Interviewer: A phenylalanine in a loop stands out among the many arginines at this site, on a DUF1273 domain-containing protein from an Oscillospiraceae bacterium.

The target sequence is: MTSKNILHTCCFIGRRKIEESEGLTLSIRQHIERLITEERVNTFLFGSRSDFDRLCLKTVSELQKQYPHIKRIYVRAEFPFIDDTYKAYLLRSYDETYYPEAILGTGRAVYIRRNRHMIDNSRFCIVYLDEASAPRNSGTRQAVAYAKAKGAITVNIAEA

The starting minibinder is: QRKKLTDDEFYEKLDEIQDELEEIFDEGNFSSSSPRRIARKMRRLYRKYGGNSKFFSYFEYILQ

Modelled complex:
């Protein structure tokens, strides 16, 4: 990820537990499409297989039919080395996948460090954090706090 | 004779295990028995798949 491309990159950060609704889905689509058309975002980073990430991936994939230049990238935390079969499986849903080299060997910290890596490489973050229900020290809460501290442009869909 | 998992069945179940692990991390439940339970699920899944499980060894290391 080059520093020039950071300006055109959005990542997704969210909790596994979401309250899916027609309103939430519409809000996500509206924010993503604005980023594509008004902010010239061409790259979307996904870090998890959670319900929030899956909904965002579905939305970006549908928009890719209208905007074929955009890319969906899966940033791995658990599996630094994957075989060709698993890579082919992932590439059914994503355009690219990689493992951030700097998080290798950090043990259980790979999850927070992968999220920070995505944030460091993104101008925009679309997040789902229900402040009323999220644990005080949750990984999602920590990632959102990091994004705000680093000056990433952050939209919390759960506050809509 | 138990039927082996297809590649798709294996990776779909692997996605479920990864999602469960992300939840454990996000809730702060990375204590006590949770990592061992996930490791057991992963081992059972590898046995049913019968494929090359060696590239997942780093995953088990993370859970220790």
């Amino acid at each position: 990820m080059t520093s020039k491309n950071i300006l055109h990159t959005c990542c997704f950060i969210g909790r596994r537990k979401i309250e899916e609704s027609e309103g939430l889905t519409l809000s996500i689509r509206q924010h993503i499409e604005r980023l594509i058309t008004e902010e010239r975002v061409n790259t979307f980073l996904f870090g998890s297989r959670s319900d929030f990430d899956r909904l965002c991936l579905k939305t970006v994939s549908e928009l890719q039919k209208q905007y074929p230049h955009i890319k969906r990238i899966y940033v791995r935390a658990e599996f630094p080395f994957i075989d060709d079969t698993y890579k082919a499986y992932l590439l059914r849903s994503y355009d690219e996948t990689y493992y951030p080299e700097a998080i290798l060997g950090t043990g259980r910290a790979v999850y927070i460090r992968r999220n920070r890596h995505m944030i460091d490489n993104s101008r925009f973050c679309i997040v789902y954090l229900d402040e009323a229900s999220a644990p005080r020290n949750s990984g999602t809460r920590q990632a959102v706090a990091y994004a705000k501290a680093k000056g990433a442009i952050t939209v919390n869909i759960a506050e809509a | 004779q138990r039927k082996k998992l297809t590649d798709d069945e294996f990776y779909e179940k692997l996605d479920e295990i990864q999602d469960e692990l992300e939840e454990i991390f996000d809730e702060g439940n990375f204590s006590s028995s949770s990592p061992r339970r996930i490791a057991r699920k992963m081992r059972r899944l590898y046995r049913k798949y019968g494929g090359n499980s060696k590239f997942f060894s780093y995953f088990e290391y993370i859970l220790q």

Designer: That is the target's Phe79, covered by the binder's first and third helices. All structures and changes in binding here come from computation, with nothing measured. Edits and numbered positions refer to the binder, and three-letter residues belong to the target unless I say otherwise.

Interviewer: Take D19E+Y58Q+I62V. In helix 1, position 19 pairs with Arg16. In helix 3, 58 rests on Pro80, and 62 on Glu78 and Val110.

Designer: This candidate is predicted to be helpful and becomes the current lead. The longer acid reaches both Arg16 and Arg54. The glutamine lies along Phe79, Pro80 and Phe81, hydrogen bonding to the last one's backbone, while the valine makes a backbone bond with Arg108. The added polar contacts may explain the gain, though no edit is isolated.

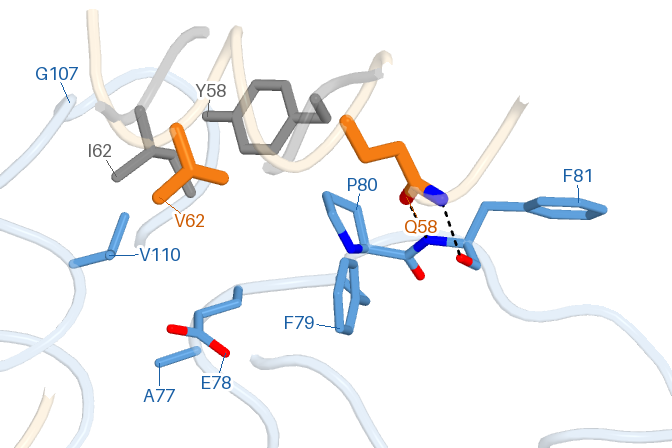
Y58Q and I62V near Glu78, Phe79, Pro80 and Phe81, with old side chains gray, new ones orange and target residues blue. These views use one predicted model apiece and draw its polar contacts as dashes; only those that persist from model to model count as bonds in the text.

Interviewer: What about Y11I+E27K+K54R? The tyrosine, in helix 1, packs against Thr85, Tyr86 and Tyr89 and hydrogen bonds to the first two. Position 27 grazes Arg15 and Pro135, and 54 has no lasting contact.

Designer: The set is predicted to be harmful. Isoleucine touches Tyr89 and Arg92 but leaves Thr85 and Tyr86, and neither basic residue engages the target. That patch probably suits a broad ring better.

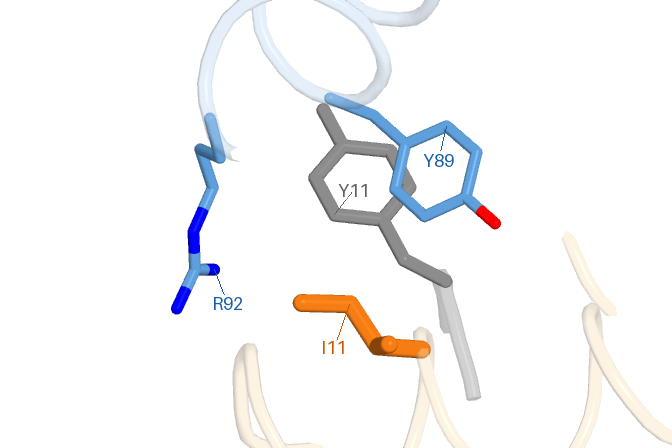
Y11I near Tyr89 and Arg92, with the old binder laid onto the new pose.

Interviewer: And L21Y+E22R+E27P, all in helix 1? The leucine touches Glu78, the acid at 22 pairs with Arg114 and rests on Ser48 and Tyr111, and 27 is peripheral.

Designer: Together they are predicted to be harmful. The tyrosine meets Tyr111 and the proline Asn137. The arginine pairs with Glu78 but sits close to Arg114, so repulsion is a plausible cause. Proline may also strain the helix.

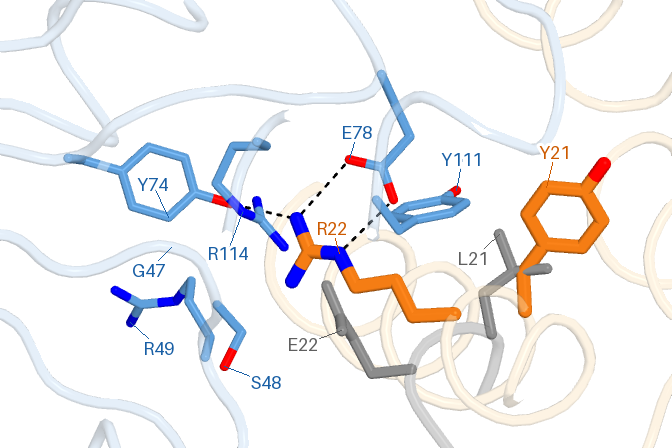
E22R and L21Y near Glu78, Tyr111 and Arg114.

Interviewer: How does Y11F+F30Y+Q58E fare? Position 11 has its two hydrogen bonds, 30 sits in a loop against Arg108 and Tyr111, and 58 bonds to Phe81.

Designer: It is predicted to be harmful. The ring at 11 keeps its packing without those bonds, and 30 bonds to Arg108 but leaves Tyr111. The glutamate retains only packing on Phe81, perhaps because it cannot donate a hydrogen bond as glutamine does.

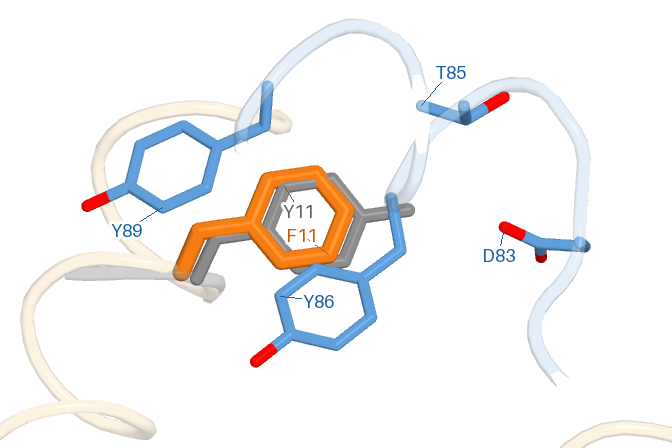
Y11F near Thr85, Tyr86 and Tyr89.

Interviewer: In D7E+E12L+E27I, the old helix 1 residues only brush the target: 7 at Thr85, 12 at Tyr89, and 27 at Arg15 and Pro135.

Designer: These edits are predicted to be very harmful. Position 7 now packs against Thr85 and the other two stay marginal, while the binder's Asp26 loses its salt bridge to Arg15. Removing two acids may matter at so basic a site, but the contacts hardly explain a drop this large.

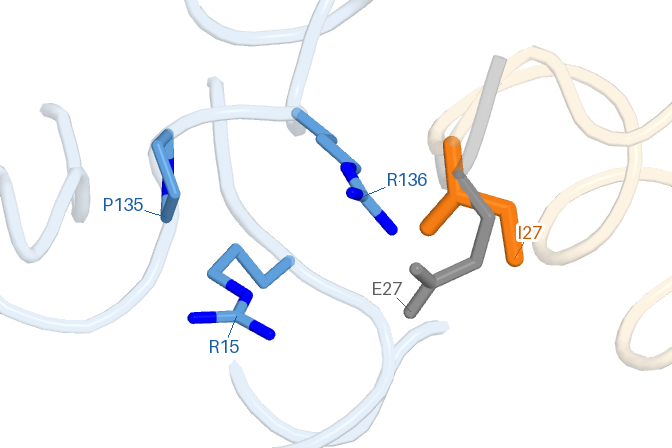
E27I near Arg15, Pro135 and Arg136.

Interviewer: Consider Y11F+E23D+P35A. The tyrosine bonds to Thr85 and Tyr86, 23 pairs with Arg16, and the helix 2 proline touches Arg108.

Designer: That combination is predicted to be harmless, and the current lead stays. Phenylalanine keeps all three packing partners, aspartate touches Arg16 without a salt bridge, and alanine scarcely reaches Arg108. The hydroxyl at 11 seems dispensable.

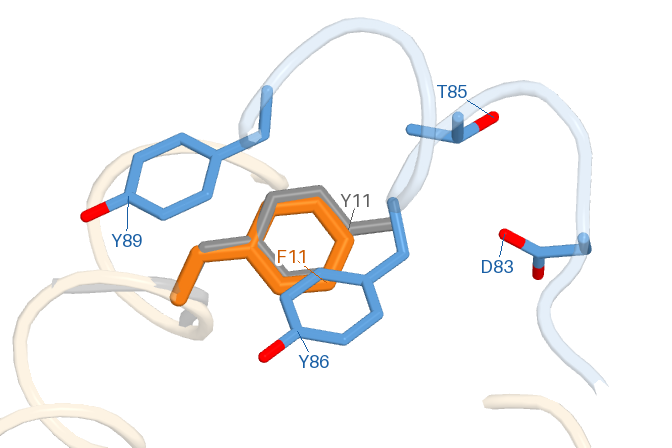
Y11F beside Thr85, Tyr86 and Tyr89.

Interviewer: What of Q18S+E23D+F25V, in helix 1? Position 18 bonds to Glu78, 23 pairs with Arg16, and 25 covers Tyr111, Ile112 and Gly139.

Designer: They are predicted to be helpful, and all three enter the current lead. Serine keeps the Glu78 bond, and valine packs against Arg108 and Tyr111. The acids at 23 and 19 now both pair with Arg15. Smaller side chains may let the helix settle toward that arginine.

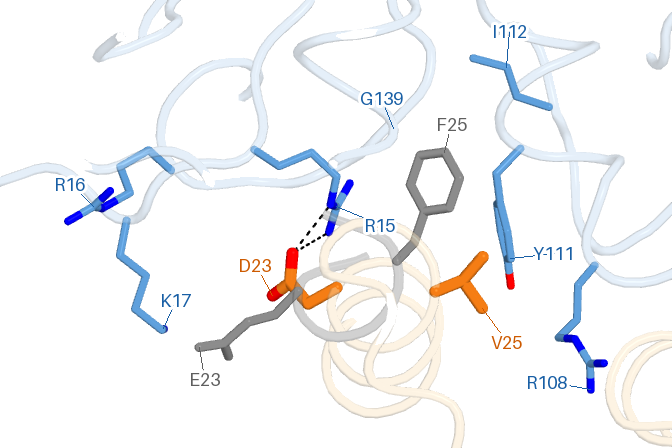
F25V and E23D near Arg15, Arg16, Arg108 and Tyr111.

Interviewer: Now D8T+Y11F+F56E. In helix 1, position 8 pairs with Arg92, and 11 bonds to Asp83, Thr85 and Tyr86. In helix 3, 56 holds no stable contact.

Designer: The result is predicted to be harmless, with nothing carried forward. Threonine hydrogen bonds to Arg92, which may partly replace the salt bridge. The ring at 11 keeps its packing, and 56 remains unengaged.

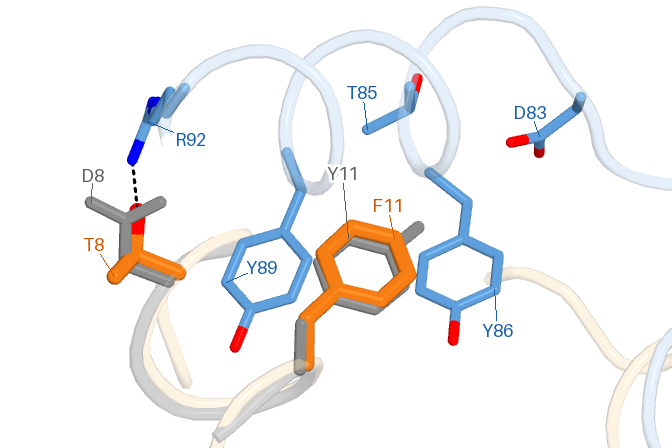
Y11F and D8T near Thr85, Tyr86, Tyr89 and Arg92.

Interviewer: And E22K+D26A+F30D? Position 22 bridges Arg15 and Arg114. Near the end of helix 1, 26 touches Arg15 and hydrogen bonds to Gly139 and Thr140. Position 30 rests on Arg108.

Designer: This candidate is predicted to be harmful. Lysine bonds to Ser48 but loses both salt bridges, alanine keeps only one backbone bond of the set at 26, and 30 loses contact. Stripping two acids from beside Arg15 is the likely cost.

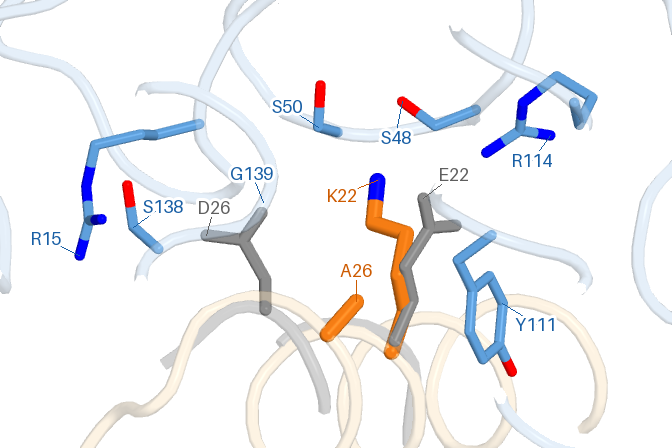
D26A and E22K near Arg15, Ser48, Arg114 and Gly139.

Interviewer: Take Y11W+E19M+D26E. Position 11 lies on the Tyr86 patch, 19 pairs with Arg15 and bonds to the Arg49 and Ser50 backbone, and 26 holds Gly139 and Thr140.

Designer: The trio is predicted to be harmful. Tryptophan keeps the packing, but methionine merely leans on Arg16 and Arg49, and the longer acid at 26 lets go of Thr140. Lost polar contacts probably account for it, since backbone groups need well-placed partners.

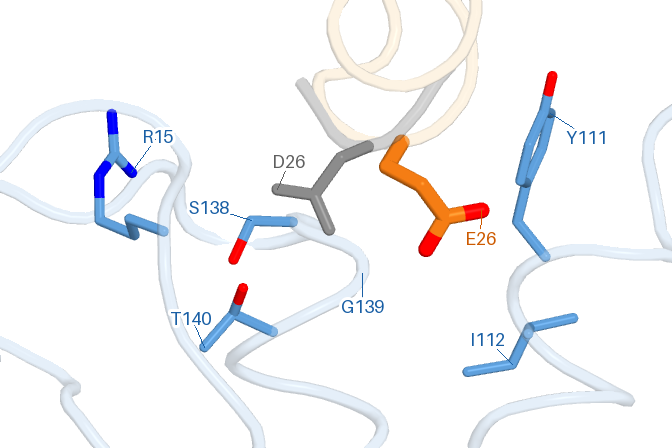
D26E near Arg15, Tyr111, Gly139 and Thr140.

Interviewer: What happens with D8P+E22F+D26E? Those acids engage Arg92, the Arg15 and Arg114 pair, and Gly139 with Thr140, respectively.

Designer: Their replacement is predicted to be severely harmful. Proline hardly touches Arg92, and phenylalanine rests on Ser48 and Tyr111. Glutamate bonds to Thr140 here, but less extensively than aspartate. Losing three salt bridges at 8 and 22 may explain the size of the drop.

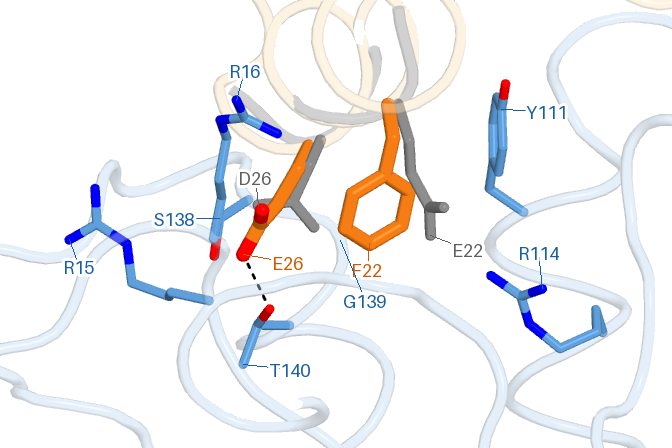
D26E and E22F near Arg15, Tyr111, Arg114 and Thr140.

Interviewer: Consider Y11F+P35A+R37I. The tyrosine packs and bonds around Tyr86, while 35 and 37, in helix 2, have no lasting target contacts.

Designer: This one is predicted to be helpful and becomes the current lead. Phenylalanine keeps the packing, and the other two stay off the interface. Elsewhere, 7 gains contact with Thr85, 58 with Phe79 and 61 with Gly107. The cause is unclear, as Y11F also appears in candidates predicted to gain nothing or lose ground.

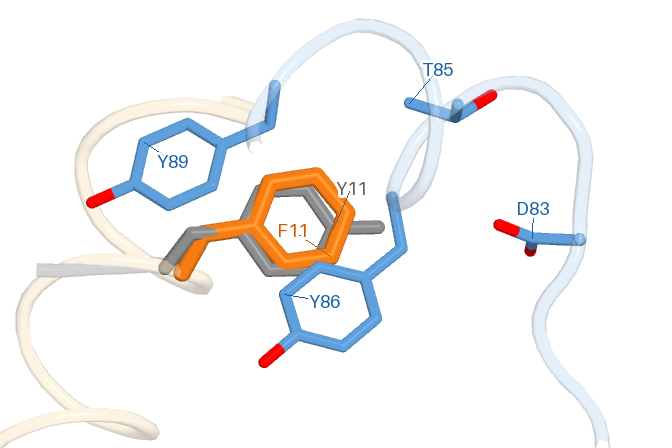
Y11F among Asp83, Thr85, Tyr86 and Tyr89.

Interviewer: How about D23E+S53K+V62I? Position 23 pairs with Arg15, 53 is in a loop and unengaged, and 62 touches Glu78, Val110 and Tyr111.

Designer: The change is predicted to be harmless and is not kept. Glutamate only grazes Arg15, lysine finds no partner, and isoleucine adds Arg108. The loss and gain may cancel, or both may be minor.

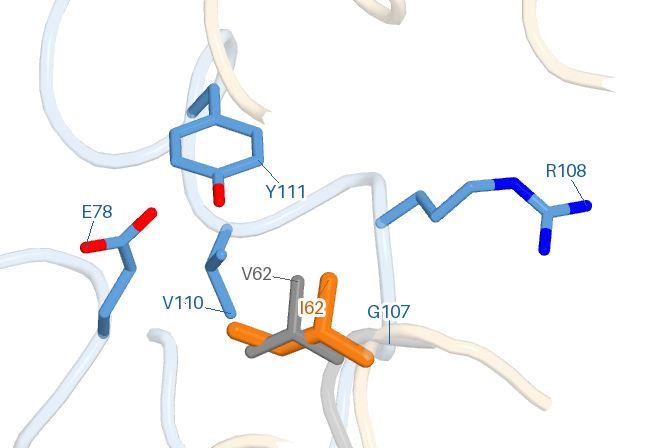
V62I near Glu78, Arg108, Val110 and Tyr111.

Interviewer: And F11A+L14H+E22Q? The ring covers Thr85, Tyr86 and Tyr89, the helix 1 leucine touches Phe79 and Tyr86, and 22 has its two salt bridges.

Designer: They are predicted to be strongly harmful. Alanine loses Thr85 and histidine loses Tyr86. Glutamine still hydrogen bonds to both arginines, but carries no charge. Thinner hydrophobic packing and weaker electrostatic attraction probably add up.

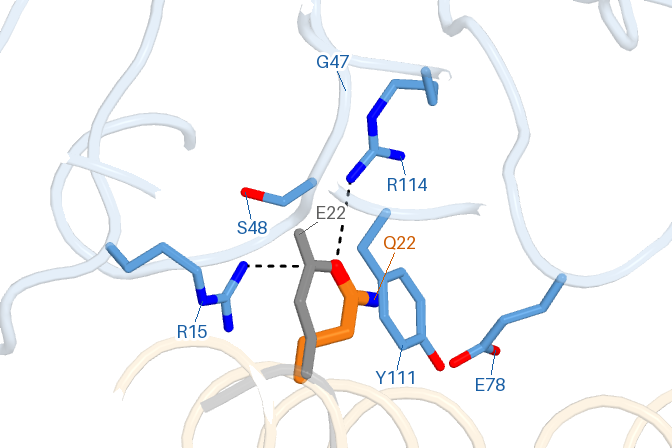
E22Q near Arg15, Tyr111 and Arg114.

Interviewer: At the binder's C-terminus, take Y61N+L63S+Q64D. The tyrosine rests on Gly105 and Gly107 and bonds to the Gly105 backbone. Position 63 brushes Arg108, and 64 bonds to it through its backbone.

Designer: These are predicted to be harmful. Asparagine and aspartate make only glancing contacts, and serine none. Glycines leave backbone exposed, which a flat ring probably covers better than a short amide. An acid near Arg108 does not make up the loss.

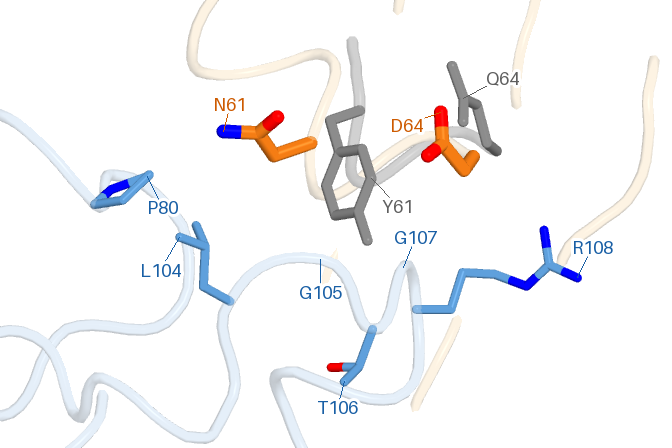
Y61N and Q64D near Gly105, Gly107 and Arg108.

Interviewer: What about F30L+Y46K+F55I? Position 30 touches Arg108, 46 in helix 2 has no regular partner, and 55 in helix 3 covers Phe79, Asp83 and Tyr86.

Designer: All told, they are predicted to be harmless, and the current lead stands. Leucine keeps Arg108, isoleucine keeps Phe79 and Tyr86, and lysine stays unengaged. Hydrophobic bulk seems sufficient at 30 and 55.

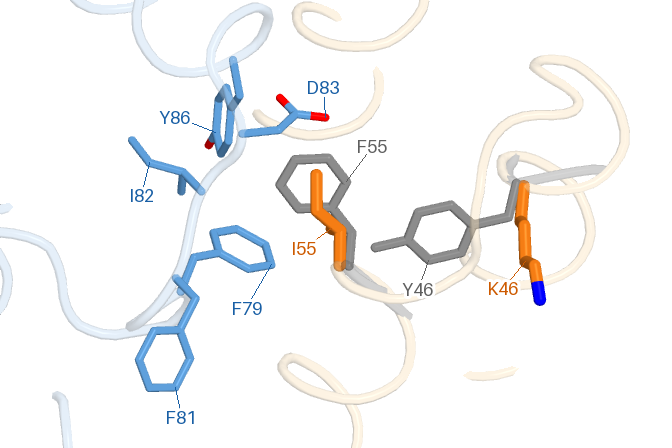
F55I and Y46K, with the target's Phe79, Asp83 and Tyr86.

Interviewer: Take D7N+E22F+D26Q. Position 7 touches Thr85, 22 bridges the two arginines, and 26 bonds to Gly139 and Thr140.

Designer: The candidate is predicted to be harmful. Asparagine keeps Thr85, and glutamine keeps some bonds at 26, but phenylalanine settles on Ser48 and Tyr111 without salt bridges. Position 19 also loses Arg15, suggesting that these acids hold the arginine jointly.

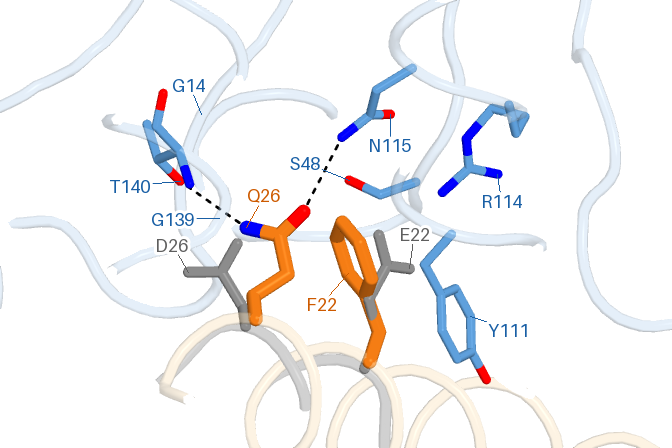
D26Q and E22F near Ser48, Tyr111, Arg114 and Thr140.

Interviewer: And D7P+E22K+Q64K? The old partners are Thr85 for 7, Arg15 and Arg114 for 22, and Arg108 for the backbone of 64.

Designer: This set is predicted to be harmful. Positions 7 and 64 keep their contacts, whereas the lysine at 22 forms neither salt bridge, and 19 again loses Arg15. The charge reversal is the likeliest cause.

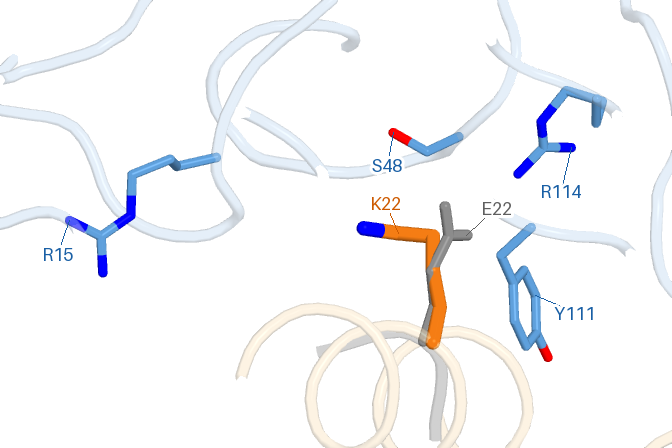
E22K near Arg15, Ser48, Tyr111 and Arg114.

Interviewer: Which design comes out best overall?

Designer: The one carrying Y11F+Q18S+D19E+E23D+F25V+P35A+R37I+Y58Q+I62V. It is predicted to bind far better than the start, with a confidently modelled interface.

Its sequence is: QRKKLTDDEFFEKLDEISEELEDIVDEGNFSSSSARIIARKMRRLYRKYGGNSKFFSQFEYVLQ

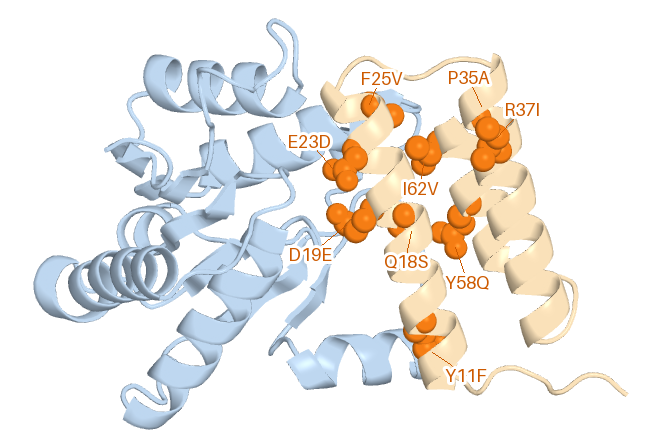
The final complex, with the target pale blue, the binder pale orange and side chains that differ from the start as orange spheres.

Interviewer: So what does this target want from a binder?

Designer: The predictions favor an acidic helix face: glutamate at 22 for Arg15 and Arg114, glutamate at 19 for Arg15 and the Arg49 and Ser50 backbone, and a short aspartate at 26 for Gly139 and Thr140. Every candidate altering 22 or 26 is predicted to be worse, though always with other edits present.

They also favor hydrophobic cover for Phe79, Tyr86 and Tyr89, with phenylalanine or tyrosine at 11, leucine at 14 and nonpolar bulk at 55 and 59. Serine at 18 and valine at 25 fit, while glutamine at 58 and tyrosine at 61 bond to exposed target backbone. The predictions argue against neutral or positive residues at 22, anything longer or shorter at 26, and small side chains at 11 or 61.